User: The target is the PTS IIA-like nitrogen regulatory protein PtsN, from Gammaproteobacteria: MMQLKEFLTPAQVLVDVNVTSKKRALEVIAKTVAATCASVDEQQVFDQLIDRERLGTTGFGNGVAIPHCRMESCEEPIVAIMKLATGIDFDAVDDQPVDILIGLVVPAEATDEHLQLLKQIAELLSNSELCKQIRATTDNQQLYQIIVNGVGNT

The starting design is an 84-residue minibinder: QSISELFSEVVDFLAELKKENGSFEEIVERFIEYMKKKFSKYFKKDGKKFFKRLRRYLKKNIGSLEDLLLFFFAMANLKEKLDQ

Predicted complex (target, then binder):
């Protein structure tokens, strides 16, 4: 079974990110994804994230967004986690600002195992106490630990 | 029912839909029928209009099983807050 911690290093976790718009938040996610995996192109990641976002918001409520896309150049899931310094307008389903984003890029031929990974992300972000801890941290190593220790505690 | 159990049920349901080799439109219809059964008691008066709008939204805005799972997550969280 795929576990989120298998796809994370502290370098993929950003804290106190200063952006003012959805577009710029997606740009930071794309940059982090491309820095994590040399086989994916930063501009192509951004274009795919934007194209997916145009179909409908990935801001699923409670200040959380899960921008995601599929890419042909992607061989394994790539994750980027971002806690914003200030929430931004994300056209979220509950009309609340978003300050926690988990970006996910998956292979074009994604499997049921990728659904299990998304389930873990959704379960983690449905935990209000865990989201409170995420919002309180200012250290990317600490945030990384919060995420990896929070997965599987359901 | 816990959130974790509910998500496991939805993942199992989506995996079964994938095996049926239906079009994405057929998968969306099956997902909507599942939602009707799961949440019917919360939509007595306005359920027909709500699911008509949901169908239109999903066909326009959702292109994959990932999107259905995440939409289910958003709906479950909203329902929980409204129940408070």
């Amino acid at each position: 079974m795929m576990q989120l911690k298998e796809f994370l290093t502290p370098a993929q976790v950003l804290v106190d990110v200063n952006v003012t718009s959805k577009k710029r938040a997606l740009e930071v996610i794309a940059k982090t994804v491309a820095a994590t995996c040399a086989s994916v192109d930063e501009q192509q990641v951004f274009d795919q994230l934007i194209d997916r976002e145009r179909l409908g918001t990935t801001g699923f409520g409670n200040g959380v967004a899960i921008p995601h896309c599929r890419m042909e150049s992607c061989e394994e899931p790539i994750v980027a986690i971002m806690k914003l310094a200030t929430g931004i307008d994300f056209d979220a389903v509950d009309d609340q600002p978003v300050d926690i984003l988990i970006g996910l890029v998956v292979p074009a031929e994604a499997t049921d195992e990728h659904l299990q990974l998304l389930k873990q992300i959704a379960e983690l972000l449905s935990n209000s106490e865990l989201c409170k801890q995420i919002r309180a941290t200012t250290d990317n190593q600490q945030l990384y630990q919060i995420i990896v220790n929070g997965v599987g505690n359901t | 029912q816990s959130i974790s159990e509910l998500f496991s049920e939805v993942v199992d349901f989506l995996a079964e839909l994938k095996k049926e080799n239906g079009s994405f439109e057929e998968i969306v219809e099956r997902f909507i029928e599942y939602m009707k059964k799961k949440f019917s008691k919360y939509f007595k008066k306005d359920g027909k209009k709500f699911f008509k709008r949901l169908r239109r939204y999903l066909k326009k805005n959702i292109g994959s099983l990932e999107d259905l799972l995440l939409f289910f997550f958003a709906m479950a969280n909203l329902k929980e807050k409204l129940d408070q």

Where does it sit?

Reply: Binder helices 1 and 4 lie against the target's Phe60 loop and its helix bearing Leu115, Leu118 and Lys119. The target's Arg52, Arg70, Asp112 and Glu123 supply charges around this patch. No binder here has been made or tested, so all structures and binding effects are predictions.

User: Binder Glu66 forms a salt bridge with target Arg70 and touches Leu118. Would E66L be a step backward?

Reply: Yes, predicted binding worsens, and the variant has no reliable placement. Losing the salt bridge may cost more than leucine recovers in this parent, which stays the design to beat.

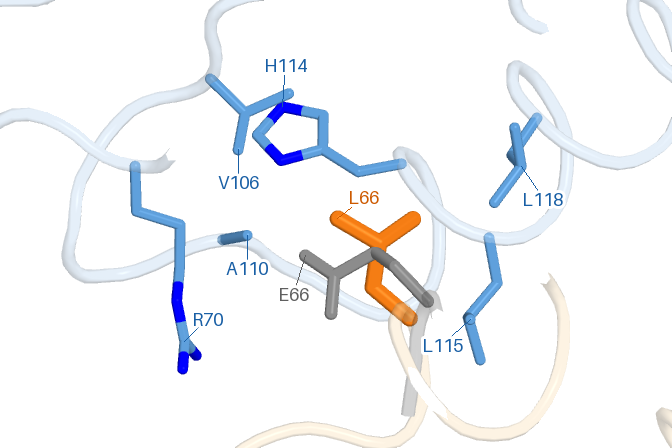
E66L near target Arg70, Leu115 and Leu118, with the old side chain gray, the new one orange and target residues blue. Dashes in these pictures mark polar contacts in a single prediction; the discussion ignores those that don't recur across predictions.

User: Binder Leu65, in helix 4, rests against target Leu115. Is it true that L65P would leave binding unaffected?

Reply: No, predicted binding drops, with no dependable pose. Proline offers less hydrophobic reach and restricts the backbone, either of which could loosen this contact. Leu65 stays.

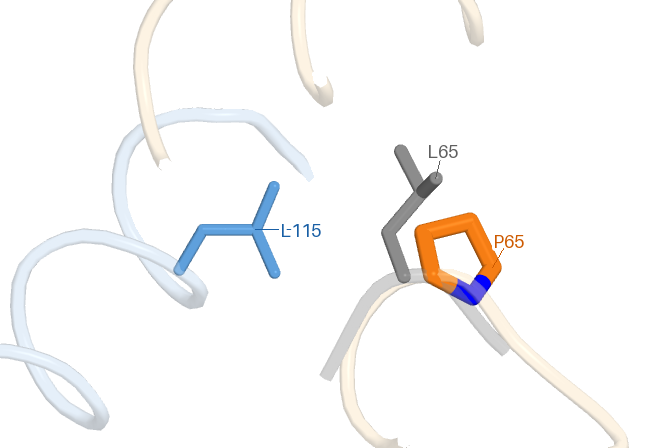
L65P beside target Leu115.

User: Binder Ser4 hydrogen-bonds to target Glu123, Ala15 has no steady partner, Ala74 touches Phe60, and Lys81 hydrogen-bonds to Asn62. Good or bad for binding: S4R, A15I, A74Q and K81N?

Reply: Good, by prediction, and this becomes the parent. Arg4 forms a salt bridge with Glu123, Ile15 reaches Asp112, and Asn81 keeps the Asn62 bond. Gln74 hydrogen-bonds to the backbone of target Thr57 and Gly59 while touching Phe60 and Val93. Its amide seems well suited to that loop, but no single mutation can claim the gain.

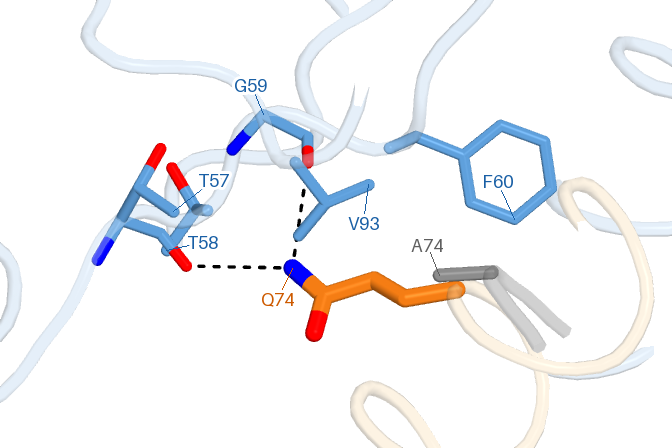
A74Q with target Thr57, Gly59, Phe60 and Val93.

User: Binder Leu70 now touches target Thr58 and His68. Is L70F a gain or a loss?

Reply: A predicted gain, and it is carried forward. Phe70 keeps both contacts and adds the target's Phe60, Ile66 and Leu118. The broad ring probably fills this largely hydrophobic hollow better than leucine.

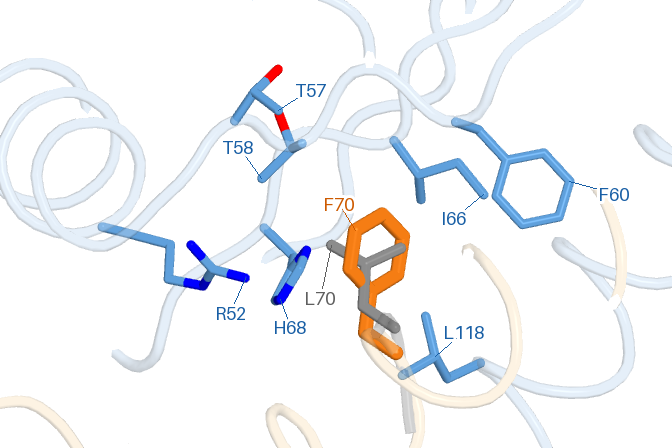
L70F among target Thr58, Phe60, Ile66, His68 and Leu118.

User: Binder Phe7 lies against target Phe60, Lys119, Ala122 and Glu123. Lys18 pairs with Asp112, and Asn81 bonds to Asn62. Would F7L, K18V and N81H set the binder back?

Reply: Yes, predicted binding worsens sharply, and no convincing pose emerges. Shrinking the ring and removing a salt bridge are plausible causes, though their effects cannot be separated from that of His81. The parent stands.

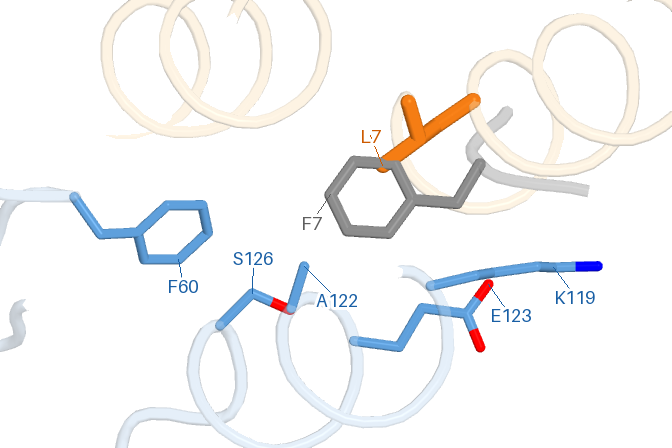
F7L near target Phe60, Lys119, Ala122 and Glu123.

User: Binder Asn77 touches target Phe60 and hydrogen-bonds to its backbone. Would N77F leave binding unaffected?

Reply: Yes, essentially unaffected in the prediction. Phe77 spreads over the target's Phe60, Gly61, Asn62 and Ser126, and that extra surface may just offset the lost hydrogen bond. Asn77 is retained.

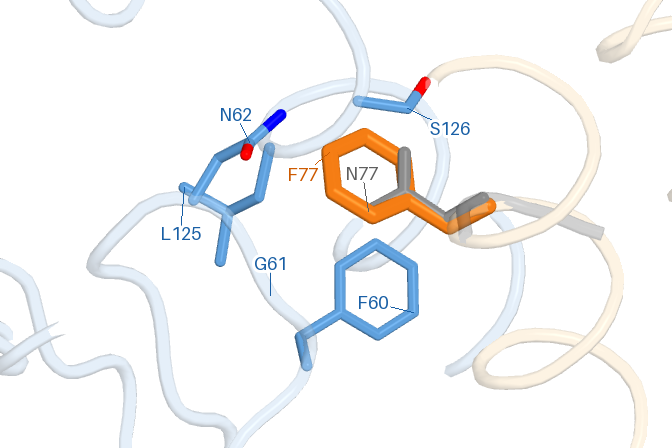
N77F with target Phe60, Gly61, Asn62 and Ser126.

User: Binder Leu65 still rests on target Leu115. Good or bad: L65Y?

Reply: Good, as modelled, so Tyr65 joins the parent. It touches the same leucine, perhaps covering it more fully. Nearby, the backbone of binder Gly63 gains a hydrogen bond to target Arg70, while binder Tyr57 loses one to the Leu55 backbone. The contacts alone do not settle the reason.

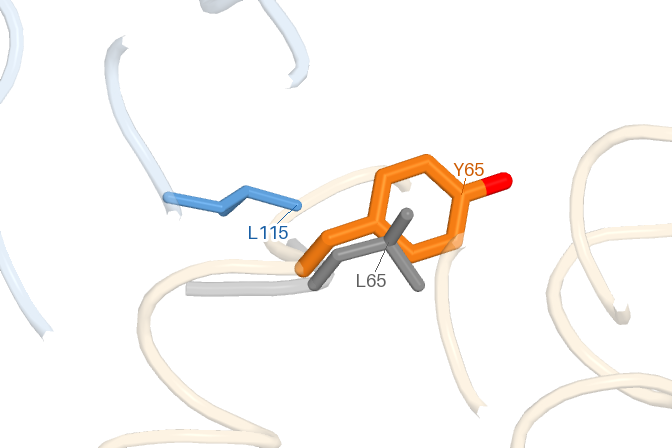
L65Y beside target Leu115.

User: Binder Arg4 touches target Glu123 and bonds to the Thr154 backbone, Ser8 bonds to Lys119, and Leu78 has no steady partner. Do R4K, S8D and L78Y make a gain or a loss?

Reply: Seemingly neither; the prediction is a wash, and the parent is unchanged. Lys4 pairs with Glu123, and Tyr78 reaches target Val93 and Asp94. Asp8 forms a salt bridge with Lys119 but also sits near the negative Glu123, so attraction and repulsion may cancel.

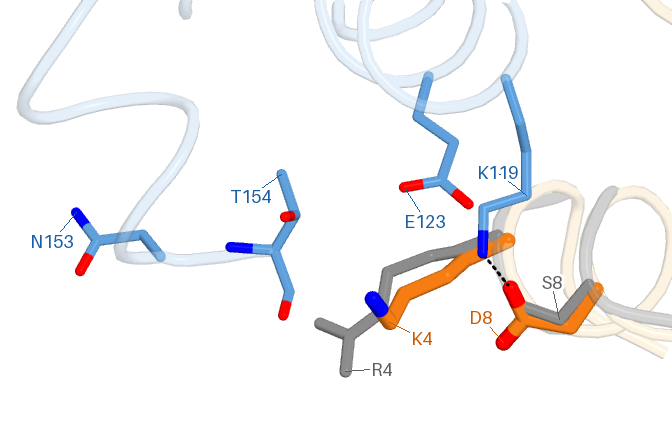
R4K and S8D near target Lys119, Glu123 and Thr154.

User: Binder Asp12 grazes target Gln116, Phe70 fills its hollow, and Gln74 and Asn77 bond to the backbone of the Phe60 loop. Would D12L, F70L, Q74R and N77P be a step backward?

Reply: Yes, a large one in the prediction, with no trustworthy placement, so none is kept. F70L undoes an earlier gain, and proline in the middle of helix 4 probably distorts it. The blame cannot be divided among the four.

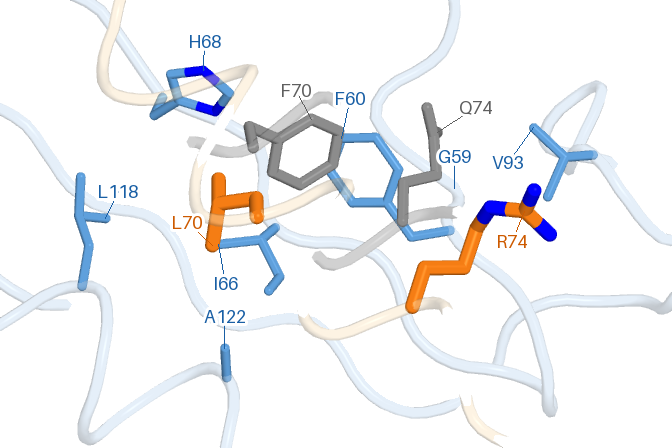
F70L and Q74R near target Gly59, Phe60, Ile66, His68 and Val93.

User: Binder Ile3 only brushes target Ser126, and Arg4 meets Glu123 and Thr154. Is it true that I3F with R4K would make no difference?

Reply: No, computed binding drops, and the pair is set aside. Phe3 leans on Ser126 and Lys4 keeps arginine's contacts, but binder Gln74 loses its bond to the target's Thr57 backbone. The bulkier ring might nudge the binder, though the cause is unclear.

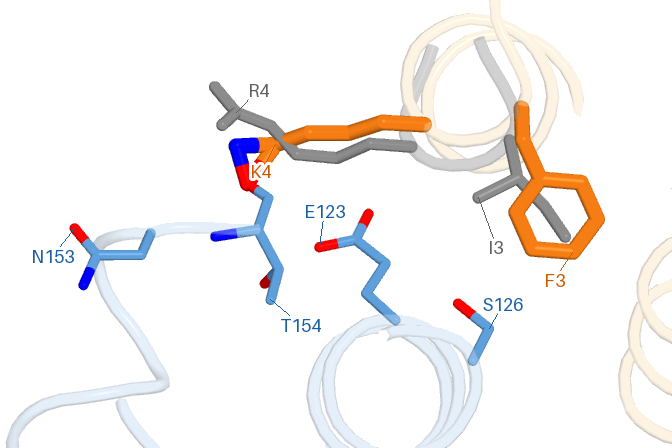
I3F and R4K near target Glu123, Ser126 and Thr154.

User: Binder Ser64, in the loop before helix 4, makes slight contact with target Arg70. Good or bad: S64N?

Reply: Neither, according to the prediction. Asn64 also only skims Arg70, so swapping small polar side chains here probably matters little. Ser64 remains.

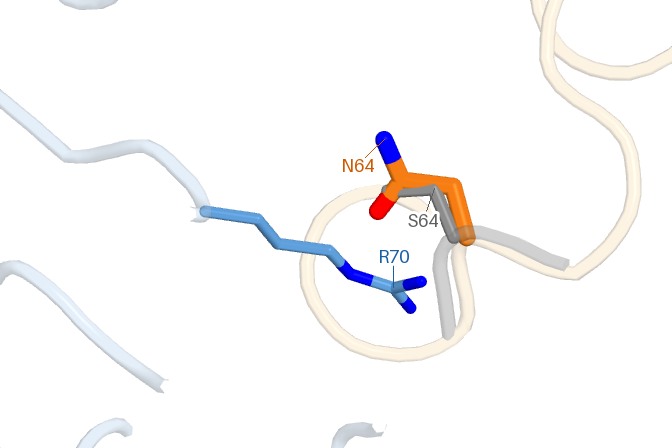
S64N beside target Arg70.

User: Binder Phe70 touches target Thr58, Phe60, Ile66 and His68, while Gln74 bonds to the Thr57 and Gly59 backbone. Gain or loss: F70W with Q74R?

Reply: A predicted loss, so the parent holds. Trp70 keeps those neighbors and hydrogen-bonds to His68, but the pose shifts. Arg74 trades glutamine's bonds for one to the target's Leu55 backbone and approaches the positive Arg52. Binder Phe7 also slips off Lys119 and Glu123. Added bulk, charge repulsion or both could be responsible.

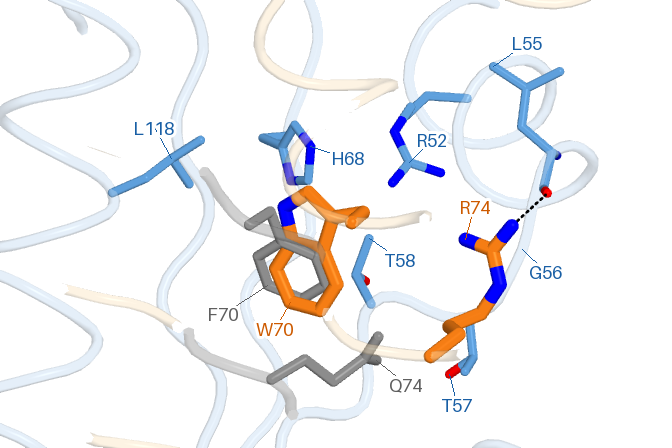
F70W and Q74R near target Arg52, Leu55, Thr58 and His68.

User: Binder Phe7 covers target Lys119, Ala122 and Glu123. Asp67 forms a salt bridge with Arg52 and a hydrogen bond with His68. Would F7L with D67Q be a step backward?

Reply: Yes, predicted binding falls steeply, and both are discarded. Leu7 no longer reaches Lys119, and neutral Gln67 touches Arg52 without either polar interaction. Both variants containing F7L fare badly, which suggests the ring matters, although neither isolates it.

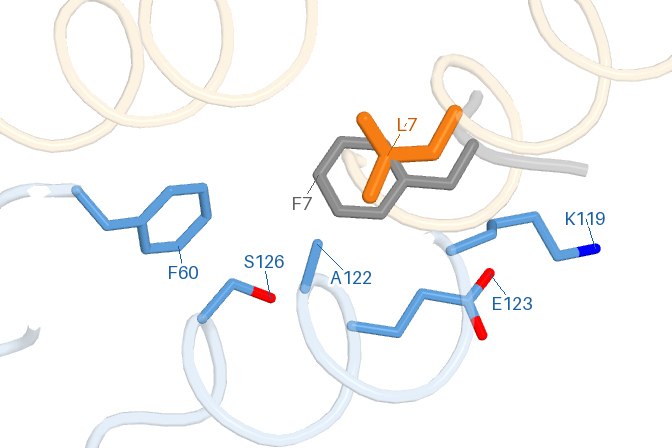
F7L near target Lys119, Ala122 and Glu123.

User: Binder Arg4 meets target Glu123 and Thr154, Ser8 bonds to Lys119, and Ser64 grazes Arg70. Would R4F, S8W and S64T leave binding unaffected?

Reply: No, it is expected to drop a great deal, and the pose becomes uncertain. Large aromatics plausibly suit this charged edge poorly, though Thr64's share is unknown. The parent stays.

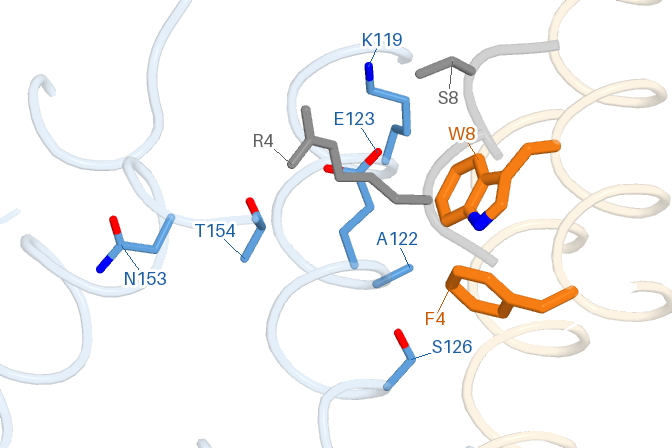
R4F and S8W overlaid on the parent's pose, near target Lys119, Glu123 and Thr154.

User: Target Arg70 hydrogen-bonds to the backbone of binder Gly63 and forms a salt bridge with Glu66. Good or bad: G63L with E66L?

Reply: Good, in the prediction, and this is the new parent. Leu63 has no steady target contact, but Leu66 nestles against the target's His68, Leu115 and Leu118. Binder Ile62 now touches Leu55 and Ser64 touches Arg70, while Asp67 loses its His68 bond. E66L alone fares worse in the starting design, so its value apparently depends on context. Leu63, or inherited residues such as Tyr65 and Phe70, may let hydrophobic packing replace the salt bridge.

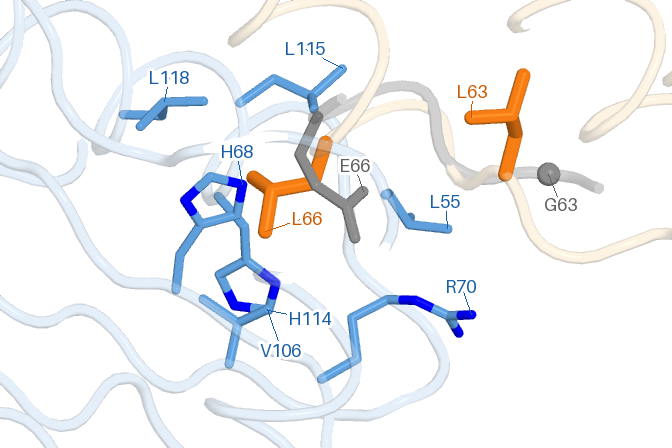
G63L and E66L near target His68, Arg70, Leu115 and Leu118.

User: Binder Arg4 touches target Glu123, while Val10 and Leu78 have no steady partners. Are R4K, V10G and L78Y a gain or a loss?

Reply: A modelled gain, and all are carried forward. Lys4 touches Glu123 and Thr154, Tyr78 just brushes target Val93, and Gly10 has no steady contact. These small differences do not explain the result. R4K and L78Y also appear in the neutral variant with S8D, but the parent differs, so Gly10 cannot simply take the credit.

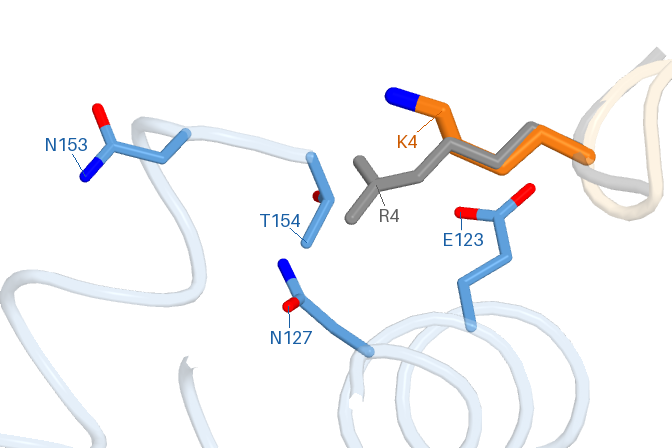
R4K near target Glu123 and Thr154.

User: Binder Lys45, in helix 3, makes no steady target contact. Would K45G be a step backward?

Reply: No, more like standing still for predicted binding. Gly45 is likewise away from the interface, which probably explains why. Lys45 is kept.

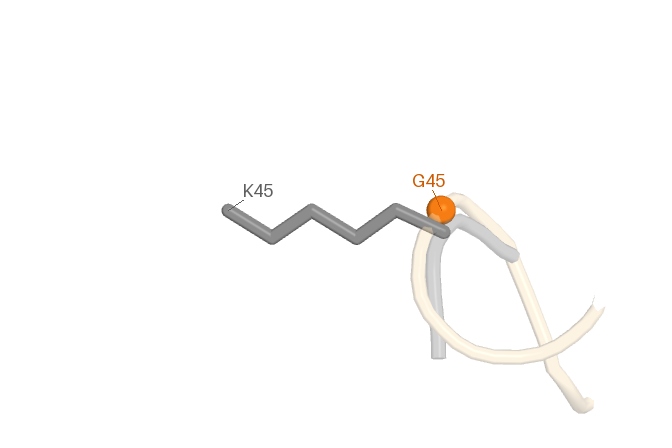
K45G, with no target residue close enough to be drawn.

User: Which design is best overall, and what does this target want?

Reply: The best is the variant that adds R4K, V10G and L78Y, predicted to bind far better than the start, with a confidently modelled interface: QSIKELFSEGVDFLIELKKENGSFEEIVERFIEYMKKKFSKYFKKDGKKFFKRLRRYLKKNILSYLDLLFFFFQMANYKENLDQ

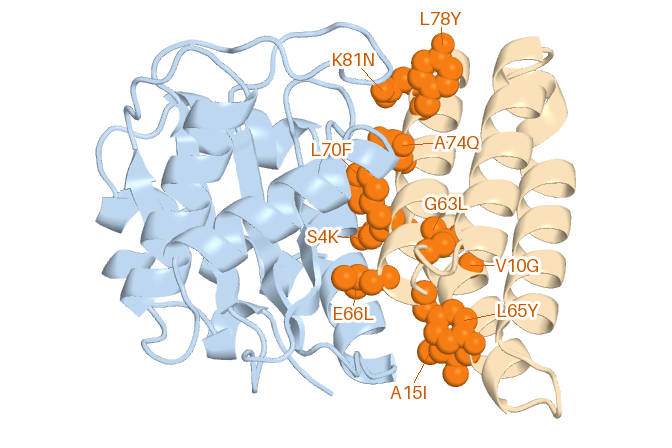
The final complex, with the target pale blue, the binder pale orange and side chains that differ from the start as orange spheres.

The predictions favor a hydrophobic center on binder helix 4. Phe70 fills the hollow by target Phe60, Ile66 and His68, and Tyr65 covers Leu115. These two have the clearest support, since each improves predicted binding as a single mutation. Phe73, never varied, spans the target's Phe60 and Leu118, and Phe7 from helix 1 lies alongside. Leucine suits position 66, but is favored only with the later set of neighbors.

Around that center, the predictions favor matched polar groups, though the evidence comes mostly from combined mutations. Binder Gln74, Asn77 and Asn81 offer amides to the target loop from Thr57 to Asn62, with phenylalanine also tolerated at 77. Asp67 pairs with target Arg52, Lys18 with Asp112, and Ser8 bonds to Lys119. Lysine or arginine fits position 4, near Glu123.

They argue against proline in helix 4 and, less firmly, against shrinking Phe7, neutralizing Asp67, putting arginine at 74 near target Arg52, or placing large aromatics at binder positions 3, 4 and 8.